# Editing an antibody Fv against a SnoaL-like protein

The target was a SnoaL-like domain-containing protein from Alcaligenaceae: MEHHLDADMPAIHTICKDLAVRTACLVDQQNYEALVQLFTPDASLVRPGGEPLVGRAQILASYQSKPKERLTRHFVTNSVVYEADLHSARMTSYVLLWSAAADSPLEAFGRKADARQVAGQFDDYLVRTEEGWRIAQRSASFQMYRE

The starting binder was an antibody Fv with these variable domains: VH: QVQLQESGPGLVAPSQSLSITCTVSGFSLFFFNINWVRQPPGKGLEWLGMIWKNGAANYNSALKSRLSISKDNSKSQVFLKMNSLHTDDTARYYCARERLSGLKYWGQGTTVTVSS VL: DIVLTQSPASLSASVGETVTITCRASGNVYNRLAWYQQKQGKSPQLLVYYTDRLADGVPSRFSGSGSGTQYSLKINSLQPDDFGSYYCQHLFSPYTFGGGTKLEIK

Here is the predicted structure of the unmutated complex.
């Protein structure tokens, strides 16, 4: 109880939460080469409903296969580092996903979004490497949706 | 302080079912996975399965058809059930909590003897 | 399931010696490998996680290394308290344990 609620290493908690936000930003920018550098070379990633991807090359290829004409906004919130030491951390995050077609007209309040909005979760295992902190394992899942 | 404690039946007849309860304290099952491991007398450790914090379970493939792991987060309890017992299932049964990709915290274990 | 083969199965060494125990995996476990010590009659104790990270309270004379399918635990300057059984385990679900190594002090 105590150690996962207490911020024994505040800097590590901040770095880990920043990584989750940075991955979401890079996905929305479609900068997948930079995205995979936030993972360890042998990282595993499970996307919602998908098979495990292992290694930067598989992760990169999976994201590159997404339609470029689909815009997304991943809002990462409620990140909790619930276990950490100097070398490793475990974190959960909520993710709210908005999406739209890139060719939709820009109107007064932006593009009309898809009717379906999804709330999901990241479950991350992060490790300290010689080059800094990286995600070694991510499981992404959908929790609920609205229309 | 993290603690795990197993409670089981001691002696069970062959072909019956085994039920063991792992009671935990010092942490919430909402955040942590729990593993089950057994050790037959004089033999090595055998991983049986785990329950993820989200309630999903994974099992040792050789034993999957006979195993069921569940939990009650509010009671801080994890349950192991094994059906169709054989004398080879005689072992000390442990529950353990993973910390940062290692099983850091172990219960003392409970011995289960399967004998007619 | 990935099979872990530990060697040697049994090892005798003197106080002050350095020993190495190996763990070979039948497939890549991607550094998700831990080492445990078990004294007779006791629960296992975590020594090393994620290949080379020492668990809290473990003396620095223990060290882990490896990658891919080949991993090692090294114990420098053996102490009398180091005898017992040692197990590797991978944590790339479903998990499996190695067969164990019994370390006996001469």
């Amino acid at each position: 109880m105590e150690h996962h609620l207490d911020a024994d290493m505040p800097a590590i908690h901040t770095i880990c939460k920043d990584l989750a936000v940075r991955t979401a930003c890079l996905v929305d920018q479609q900068n997948y080469e930079a995205l995979v550098q936030l993972f360890t070379p042998d990282a595993s990633l499970v996307r919602p409903g998908g098979e495990p991807l292992v290694g930067r090359a598989q992760i990169l290829a999976s994201y590159q296969s997404k339609p470029k004409e689909r815009l997304t906004r991943h809002f990462v919130t409620n990140s909790v580092v619930y276990e950490a030491d100097l070398h490793s951390a475990r974190m959960t995050s909520y993710v709210l996903l908005w999406s739209a077609a890139a060719d939709s007209p820009l109107e007064a309040f932006g593009r009309k979004a898809d009717a379906r909005q999804v709330a999901g979760q990241f479950d991350d295992y992060l490790v300290r490497t010689e080059e800094g902190w990286r995600i070694a394992q991510r499981s992404a899942s959908f929790q609920m949706y609205r229309e | 302080q993290v603690q795990l404690q197993e409670s089981g039946p001691g002696l069970v007849a062959p072909s019956q079912s085994l039920s063991i309860t792992c009671t935990v304290s010092g942490f919430s099952l909402f955040f942590f996975n729990i593993n089950w491991v057994r050790q037959p007398p004089g033999k090595g450790l055998e991983w049986l399965g785990m329950i993820w914090k989200n309630g999903a379970a994974n099992y040792n493939s050789a034993l999957k058809s006979r195993l069921s792991i569940s939990k009650d987060n509010s009671k801080s309890q994890v349950f192991l059930k094994m059906n169709s017992l054989h004398t080879d299932d005689t072992a000390r049964y442990y529950c353990a909590r993973e910390r940062l990709s290692g099983l850091k915290y172990w219960g003392q274990g409970t011995t289960v003897t399967v004998s007619s | 399931d990935i099979v872990l083969t530990q060697s040697p199965a049994s090892l005798s060494a003197s106080v002050g010696e350095t020993v190495t125990i190996t763990c070979r995996a039948s497939g890549n476990v991607y550094n998700r490998l831990a080492w445990y010590q078990q004294k007779q009659g006791k629960s296992p104790q975590l020594l090393v996680y994620y290949t080379d990270r020492l668990a809290d309270g473990v003396p620095s004379r223990f060290s882990g290394s490896g990658s891919g399918t080949q991993y090692s635990l090294k114990i420098n300057s053996l102490q009398p308290d180091d005898f017992g059984s040692y197990y590797c385990q991978h944590l790339f679900s479903p998990y499996t344990f190695g067969g164990g190594t019994k370390l006996e002090i001469k």

The modelled site lay mostly on the target's strands. It included an acidic stretch from Tyr82 to Asp85, the charged Arg90 and Asp123, the hydrophobic surfaces of Tyr125 and Val127, and the loop residues Asp42, Val54 and His87.

All structures and binding outcomes here were computed, not measured. Residues are numbered sequentially along each chain, not by an antibody scheme. Each candidate was built on and compared with the best design so far, called the reference.

## The heavy-chain loops

The first candidate carried heavy-chain S101M, in CDR-H3. Ser101 had no assignable contacts, because the starting antibody could not be placed reliably on the target. The candidate was predicted to bind far more tightly and became the reference. Met101 lay against target Tyr125, suggesting that a flexible, nonpolar side chain supplied an anchor on the ring that a short, polar serine could not.

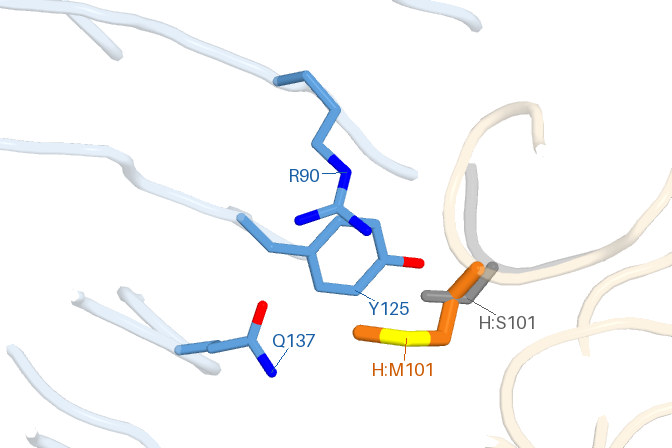
Heavy-chain S101M, with the old side chain in gray, the new one in orange, and target Arg90, Tyr125 and Gln137 in blue. Here and below, any dashes link polar atoms that lie close in one sampled model; only those that persist from model to model count as bonds in the text.

Heavy-chain S28P changed a CDR-H1 serine that had no persistent contact with the target. Predicted binding was essentially unchanged, and the edit was not kept. Proline found no steady partner either, which probably explains the tolerance.

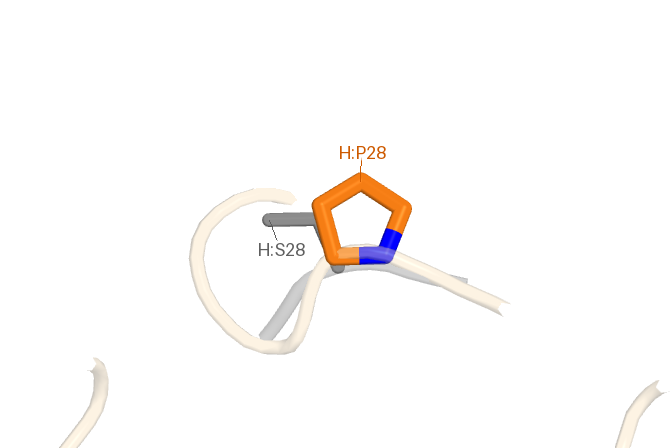
Heavy-chain S28P, with no target residue near enough to be drawn.

In CDR-H2, heavy-chain K53Q replaced a lysine that formed a salt bridge with target Asp123. This was about as good a predicted binder as the reference, which stayed in place. Gln53 hydrogen-bonded to the same aspartate, while heavy-chain Phe31 gained contact with target Val80 and Tyr82. Together these may have offset the lost charge pair.

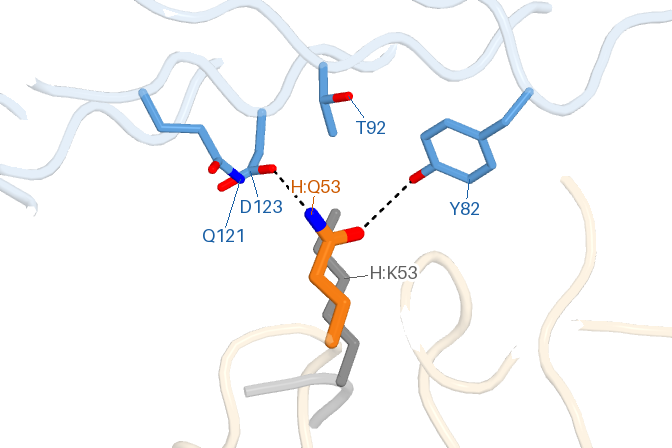
Heavy-chain K53Q beside target Tyr82, Thr92, Gln121 and Asp123.

Heavy-chain R97Q made a similar exchange in CDR-H3, where Arg97 formed a salt bridge with target Glu83. The candidate was predicted to bind more weakly and was dropped. Shorter and neutral, glutamine made no lasting target contact. Heavy-chain Phe31 and Lys53 gained packing against target Tyr82, but apparently this could not replace the salt bridge.

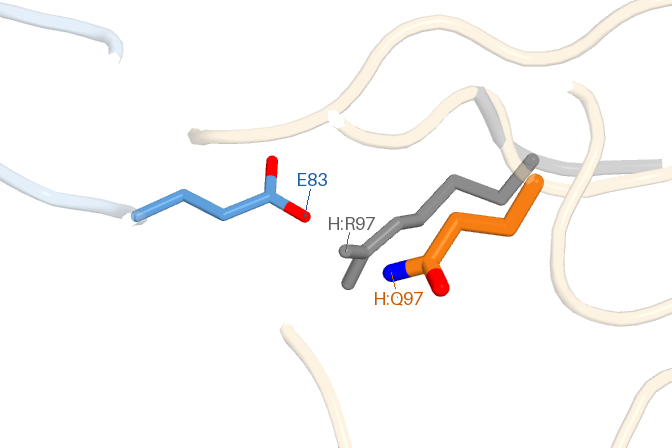
Heavy-chain R97Q and target Glu83.

Heavy-chain M101F put an aromatic ring in place of the methionine resting on target Tyr125. The result was a poorer predicted binder, so methionine stayed. Phe101 touched target Tyr125 and Gln137, but heavy-chain Glu98 lost its salt bridge to target Arg90, and heavy-chain Leu100 lost its packing against target Glu83 and Ala84. Heavy-chain Lys53 also came near the like charge of Arg90. The rigid ring probably displaced its neighbours where methionine could bend to fit.

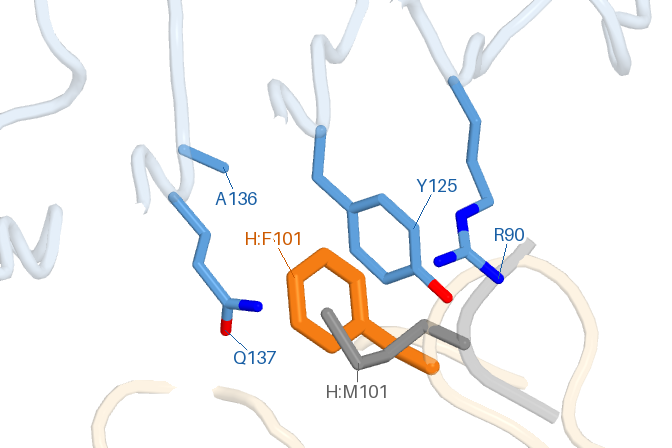
Heavy-chain M101F among target Arg90, Tyr125, Ala136 and Gln137.

## Light-chain contacts and the neighbouring CDR-H3

Light-chain Y49N shortened a framework tyrosine that hydrogen-bonded to target Asp85 and Ser88. The prediction hardly moved, and the reference kept its tyrosine. Asn49 only grazed target Tyr125, so the original bonds seemed to add little. Surface hydrogen bonds often bring small net gains because water can satisfy the same groups.

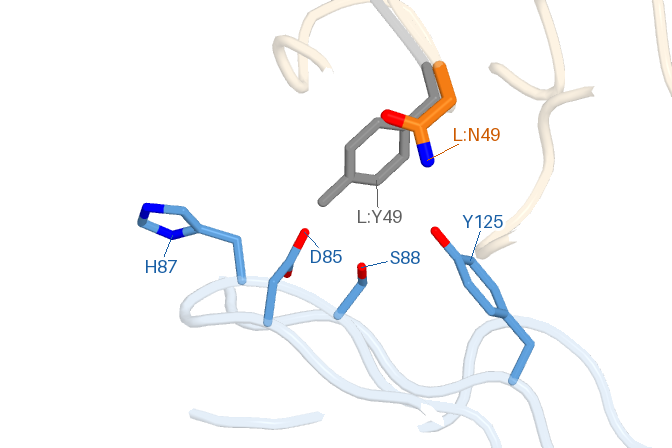
Light-chain Y49N with target Asp85, His87, Ser88 and Tyr125.

In CDR-L1, light-chain R32H replaced an arginine that hydrogen-bonded to target Ser44 and the backbone of target Ala136. This candidate was predicted to bind far more weakly and was discarded. No dependable binding arrangement emerged, leaving no new contacts to inspect. Histidine plausibly lacked the reach to donate the same hydrogen bonds.

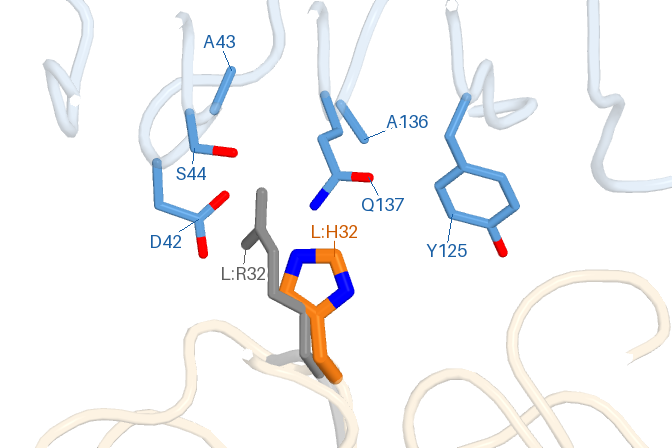
Light-chain R32H near target Asp42, Ser44, Ala136 and Gln137.

Heavy-chain R99Q altered a CDR-H3 arginine that lay against target Glu83 and hydrogen-bonded to the backbone of target Ala84. It gave a much poorer predicted binder and was not kept. The antibody's position on the target became uncertain. A long, positive side chain may have suited this acidic stretch in a way that glutamine did not.

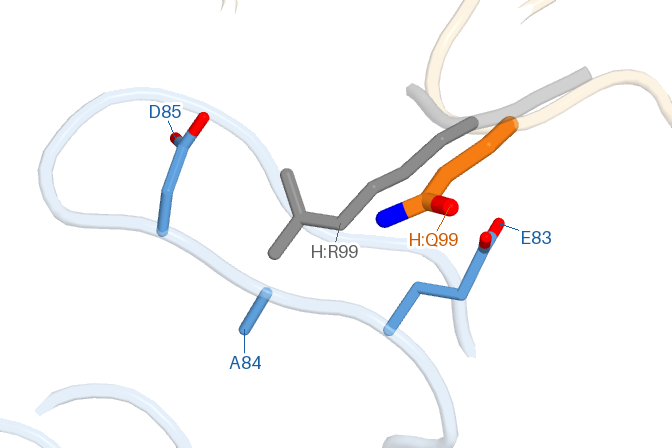
Heavy-chain R99Q alongside target Glu83, Ala84 and Asp85.

Light-chain Y30L exchanged a CDR-L1 tyrosine that rested against target Val54. Predicted to bind more tightly, this candidate became the reference, with heavy-chain S101M carried along. Leu30 preserved the valine contact, and light-chain Arg32 gained packing against target Gln137. The smaller hydrophobic residue may have let the loop settle closer.

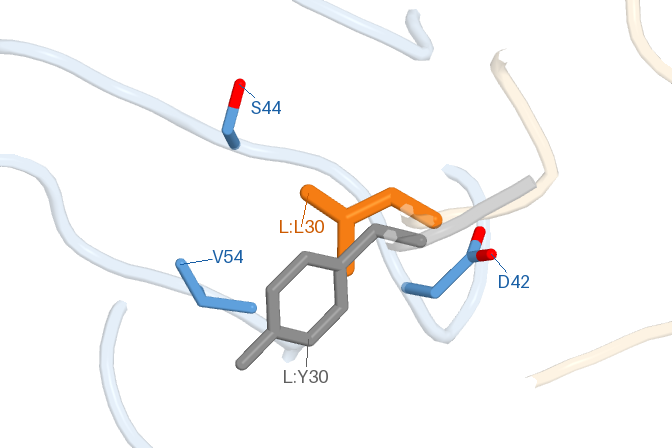
Light-chain Y30L beside target Asp42, Ser44 and Val54.

Heavy-chain R99F placed phenylalanine where arginine contacted target Glu83 and the Ala84 backbone. Predicted binding was far weaker, and arginine was retained. Phe99 still lay against Glu83 but made no backbone hydrogen bond. Target Ser88 lost its bond to light-chain Tyr49 and gained contact with heavy-chain Leu100. Taken with R99Q, this suggested that neither bulk nor polarity alone could replace arginine's combination of reach, charge and hydrogen bonding.

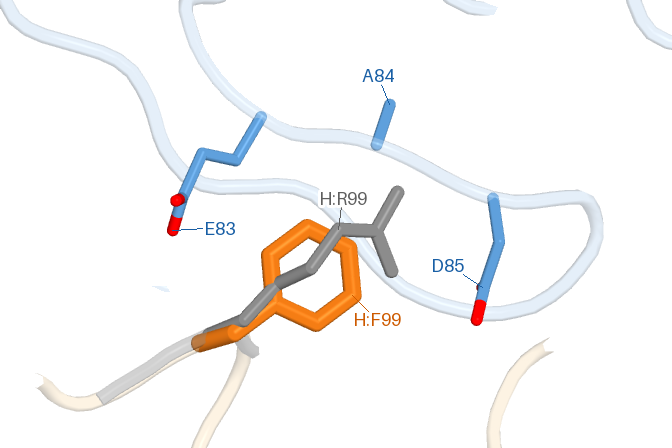
Heavy-chain R99F with target Glu83, Ala84 and Asp85.

Light-chain R32V removed the arginine that now engaged target Gln137 as well as Ser44 and Ala136. The candidate was a far poorer predicted binder and was set aside. As with histidine, the complex could not be modelled with confidence. Valine's short side chain cannot hydrogen-bond, supporting the inference that this position needed a long donor.

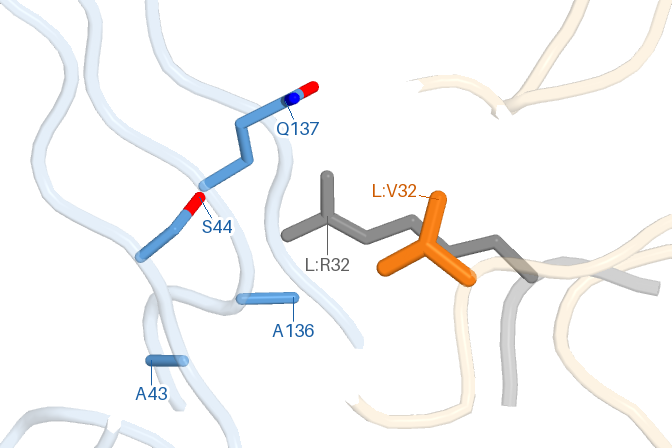
Light-chain R32V near target Ala43, Ser44, Ala136 and Gln137.

## Around target Tyr125

Heavy-chain L100F enlarged a CDR-H3 leucine nestled among target Glu83, Ala84, Asp85, Ala89 and Tyr125, with its backbone hydrogen-bonded to that tyrosine. The candidate was predicted to bind more weakly, so leucine remained. Phe100 kept those packing partners, added target Ser88 and Arg90, and moved its backbone bond to Arg90. Although the heavy chain also gained contacts with target Tyr82, light-chain Arg32 lost its packing against target Gln137, and light-chain Tyr49 its bond to Ser88. The ring may have won local contact at the expense of the overall fit.

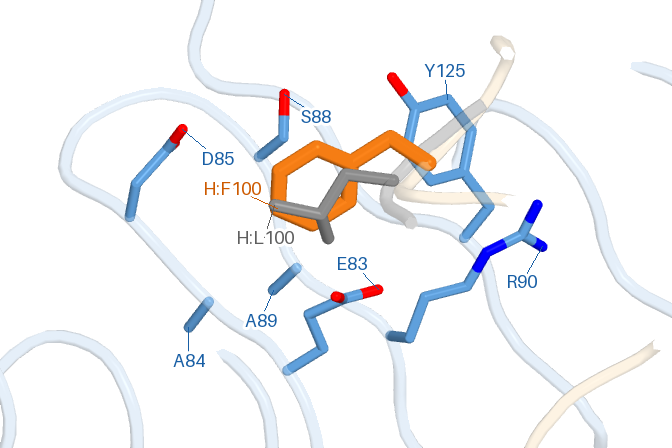
Heavy-chain L100F among target Glu83, Asp85, Ser88, Arg90 and Tyr125.

In CDR-L2, light-chain Y50N replaced a tyrosine lying across target Tyr125 and Val127. A much poorer predicted binder resulted, and the edit was dropped. Asn50 only brushed those residues. Heavy-chain Leu100 lost its hold on target Tyr125, and light-chain Asn31 its hydrogen bond to target Asp42. New contacts elsewhere did not compensate, suggesting that the broad ring both covered a hydrophobic patch and steadied nearby loops.

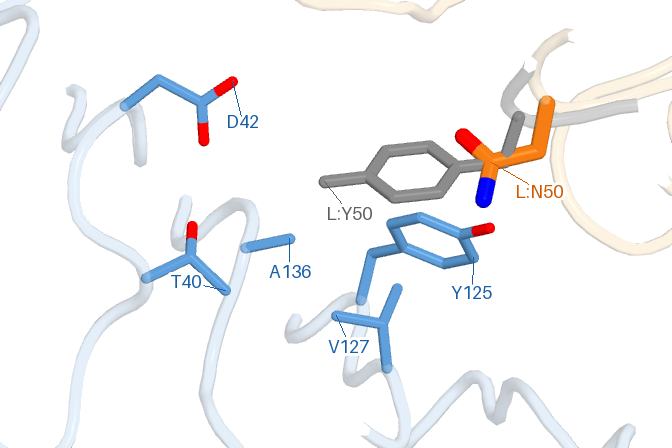
Light-chain Y50N with target Asp42, Tyr125 and Val127.

Heavy-chain L100Y substituted tyrosine for the leucine seated between the target's acidic stretch, Ala89 and Tyr125. This candidate was predicted to bind far more weakly and was not carried forward. It had no reliable placement, so contacts could not explain the result. If phenylalanine was already too bulky, an added hydroxyl needing a partner may have worsened the fit.

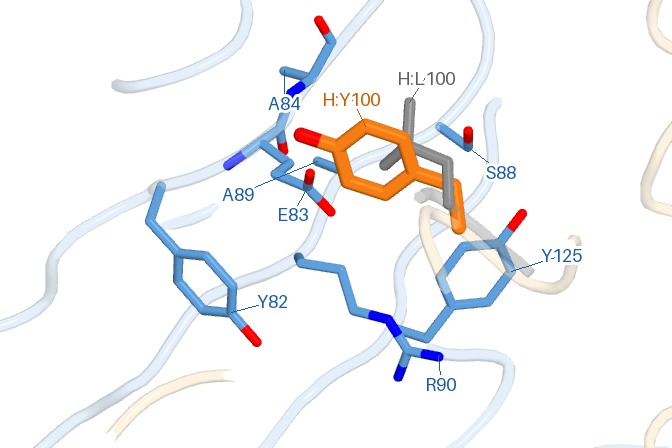
Heavy-chain L100Y laid onto the reference's pose, with target Glu83, Ala84, Ala89, Arg90 and Tyr125.

## The target loops at His87 and Val54

Light-chain R53H changed a CDR-L2 arginine that leaned on target His87 and hydrogen-bonded to the backbones of target His87 and Arg128. The candidate was a better predicted binder and became the reference. His53 kept the packing without those bonds. Meanwhile, heavy-chain Lys53 gained a hydrogen bond to target Tyr82, and the backbone bond of heavy-chain Leu100 switched from target Tyr125 to Arg90. The compact ring may have allowed better seating, although similar shifts accompanied L100F, so they did not explain the gain by themselves.

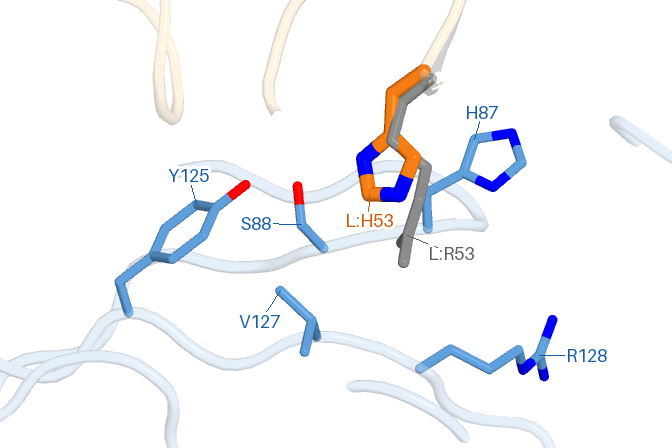
Light-chain R53H beside target His87, Ser88, Val127 and Arg128.

Light-chain L30S put a small polar residue in place of the leucine touching target Val54. It was predicted to bind more weakly, and the reference stood. Ser30 instead contacted target Asp42 and hydrogen-bonded to its backbone, while light-chain Asn31 lost its own bond to that aspartate. Heavy-chain Arg99 gained a salt bridge with target Asp85. These polar gains apparently did not repay the loss of the valine contact and the neighbouring bond.

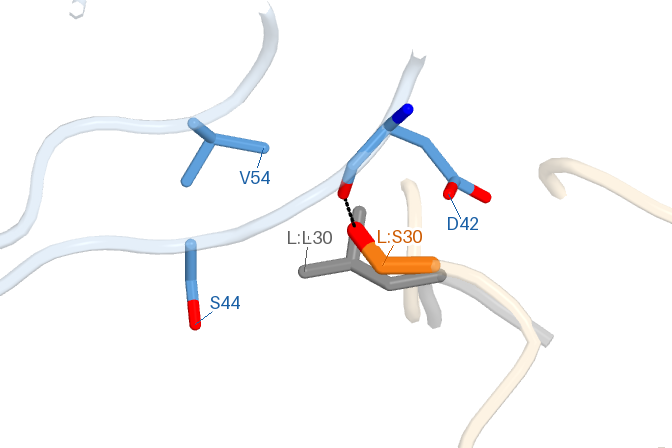
Light-chain L30S with target Asp42, Ser44 and Val54.

## The whole interface

The best design combined heavy-chain S101M with light-chain Y30L/R53H. It was predicted to bind far more tightly than the start, and its interface was modelled with confidence.

Its sequences were: VH: QVQLQESGPGLVAPSQSLSITCTVSGFSLFFFNINWVRQPPGKGLEWLGMIWKNGAANYNSALKSRLSISKDNSKSQVFLKMNSLHTDDTARYYCARERLMGLKYWGQGTTVTVSS VL: DIVLTQSPASLSASVGETVTITCRASGNVLNRLAWYQQKQGKSPQLLVYYTDHLADGVPSRFSGSGSGTQYSLKINSLQPDDFGSYYCQHLFSPYTFGGGTKLEIK

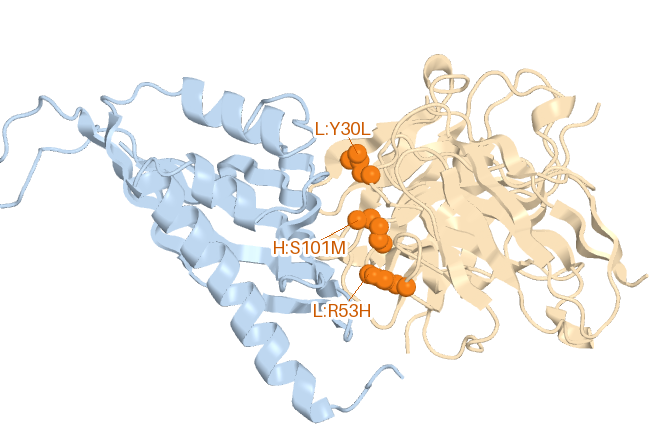
The final complex, with the target in pale blue, the binder in pale orange, and side chains that differ from the start as orange spheres.

The predictions favored closely fitted hydrophobic side chains around target Tyr125: leucine at heavy-chain 100, flexible methionine at heavy-chain 101 and tyrosine at light-chain 50. At the target's loops, they preferred a medium-sized nonpolar residue at light-chain 30 against Val54, and histidine at light-chain 53 against His87.

They also favored arginine at heavy-chain 97 and 99 beside target Glu83, and at light-chain 32, reaching target Ser44, Ala136 and Gln137. Heavy-chain Glu98 paired with target Arg90, though it was never edited. Heavy-chain 28 and 53 and light-chain 49 tolerated the substitutions tried.

The changes to avoid, by these predictions, were aromatic rings at heavy-chain 99 to 101, shorter replacements for those arginines, and small polar residues at light-chain 30 or 50.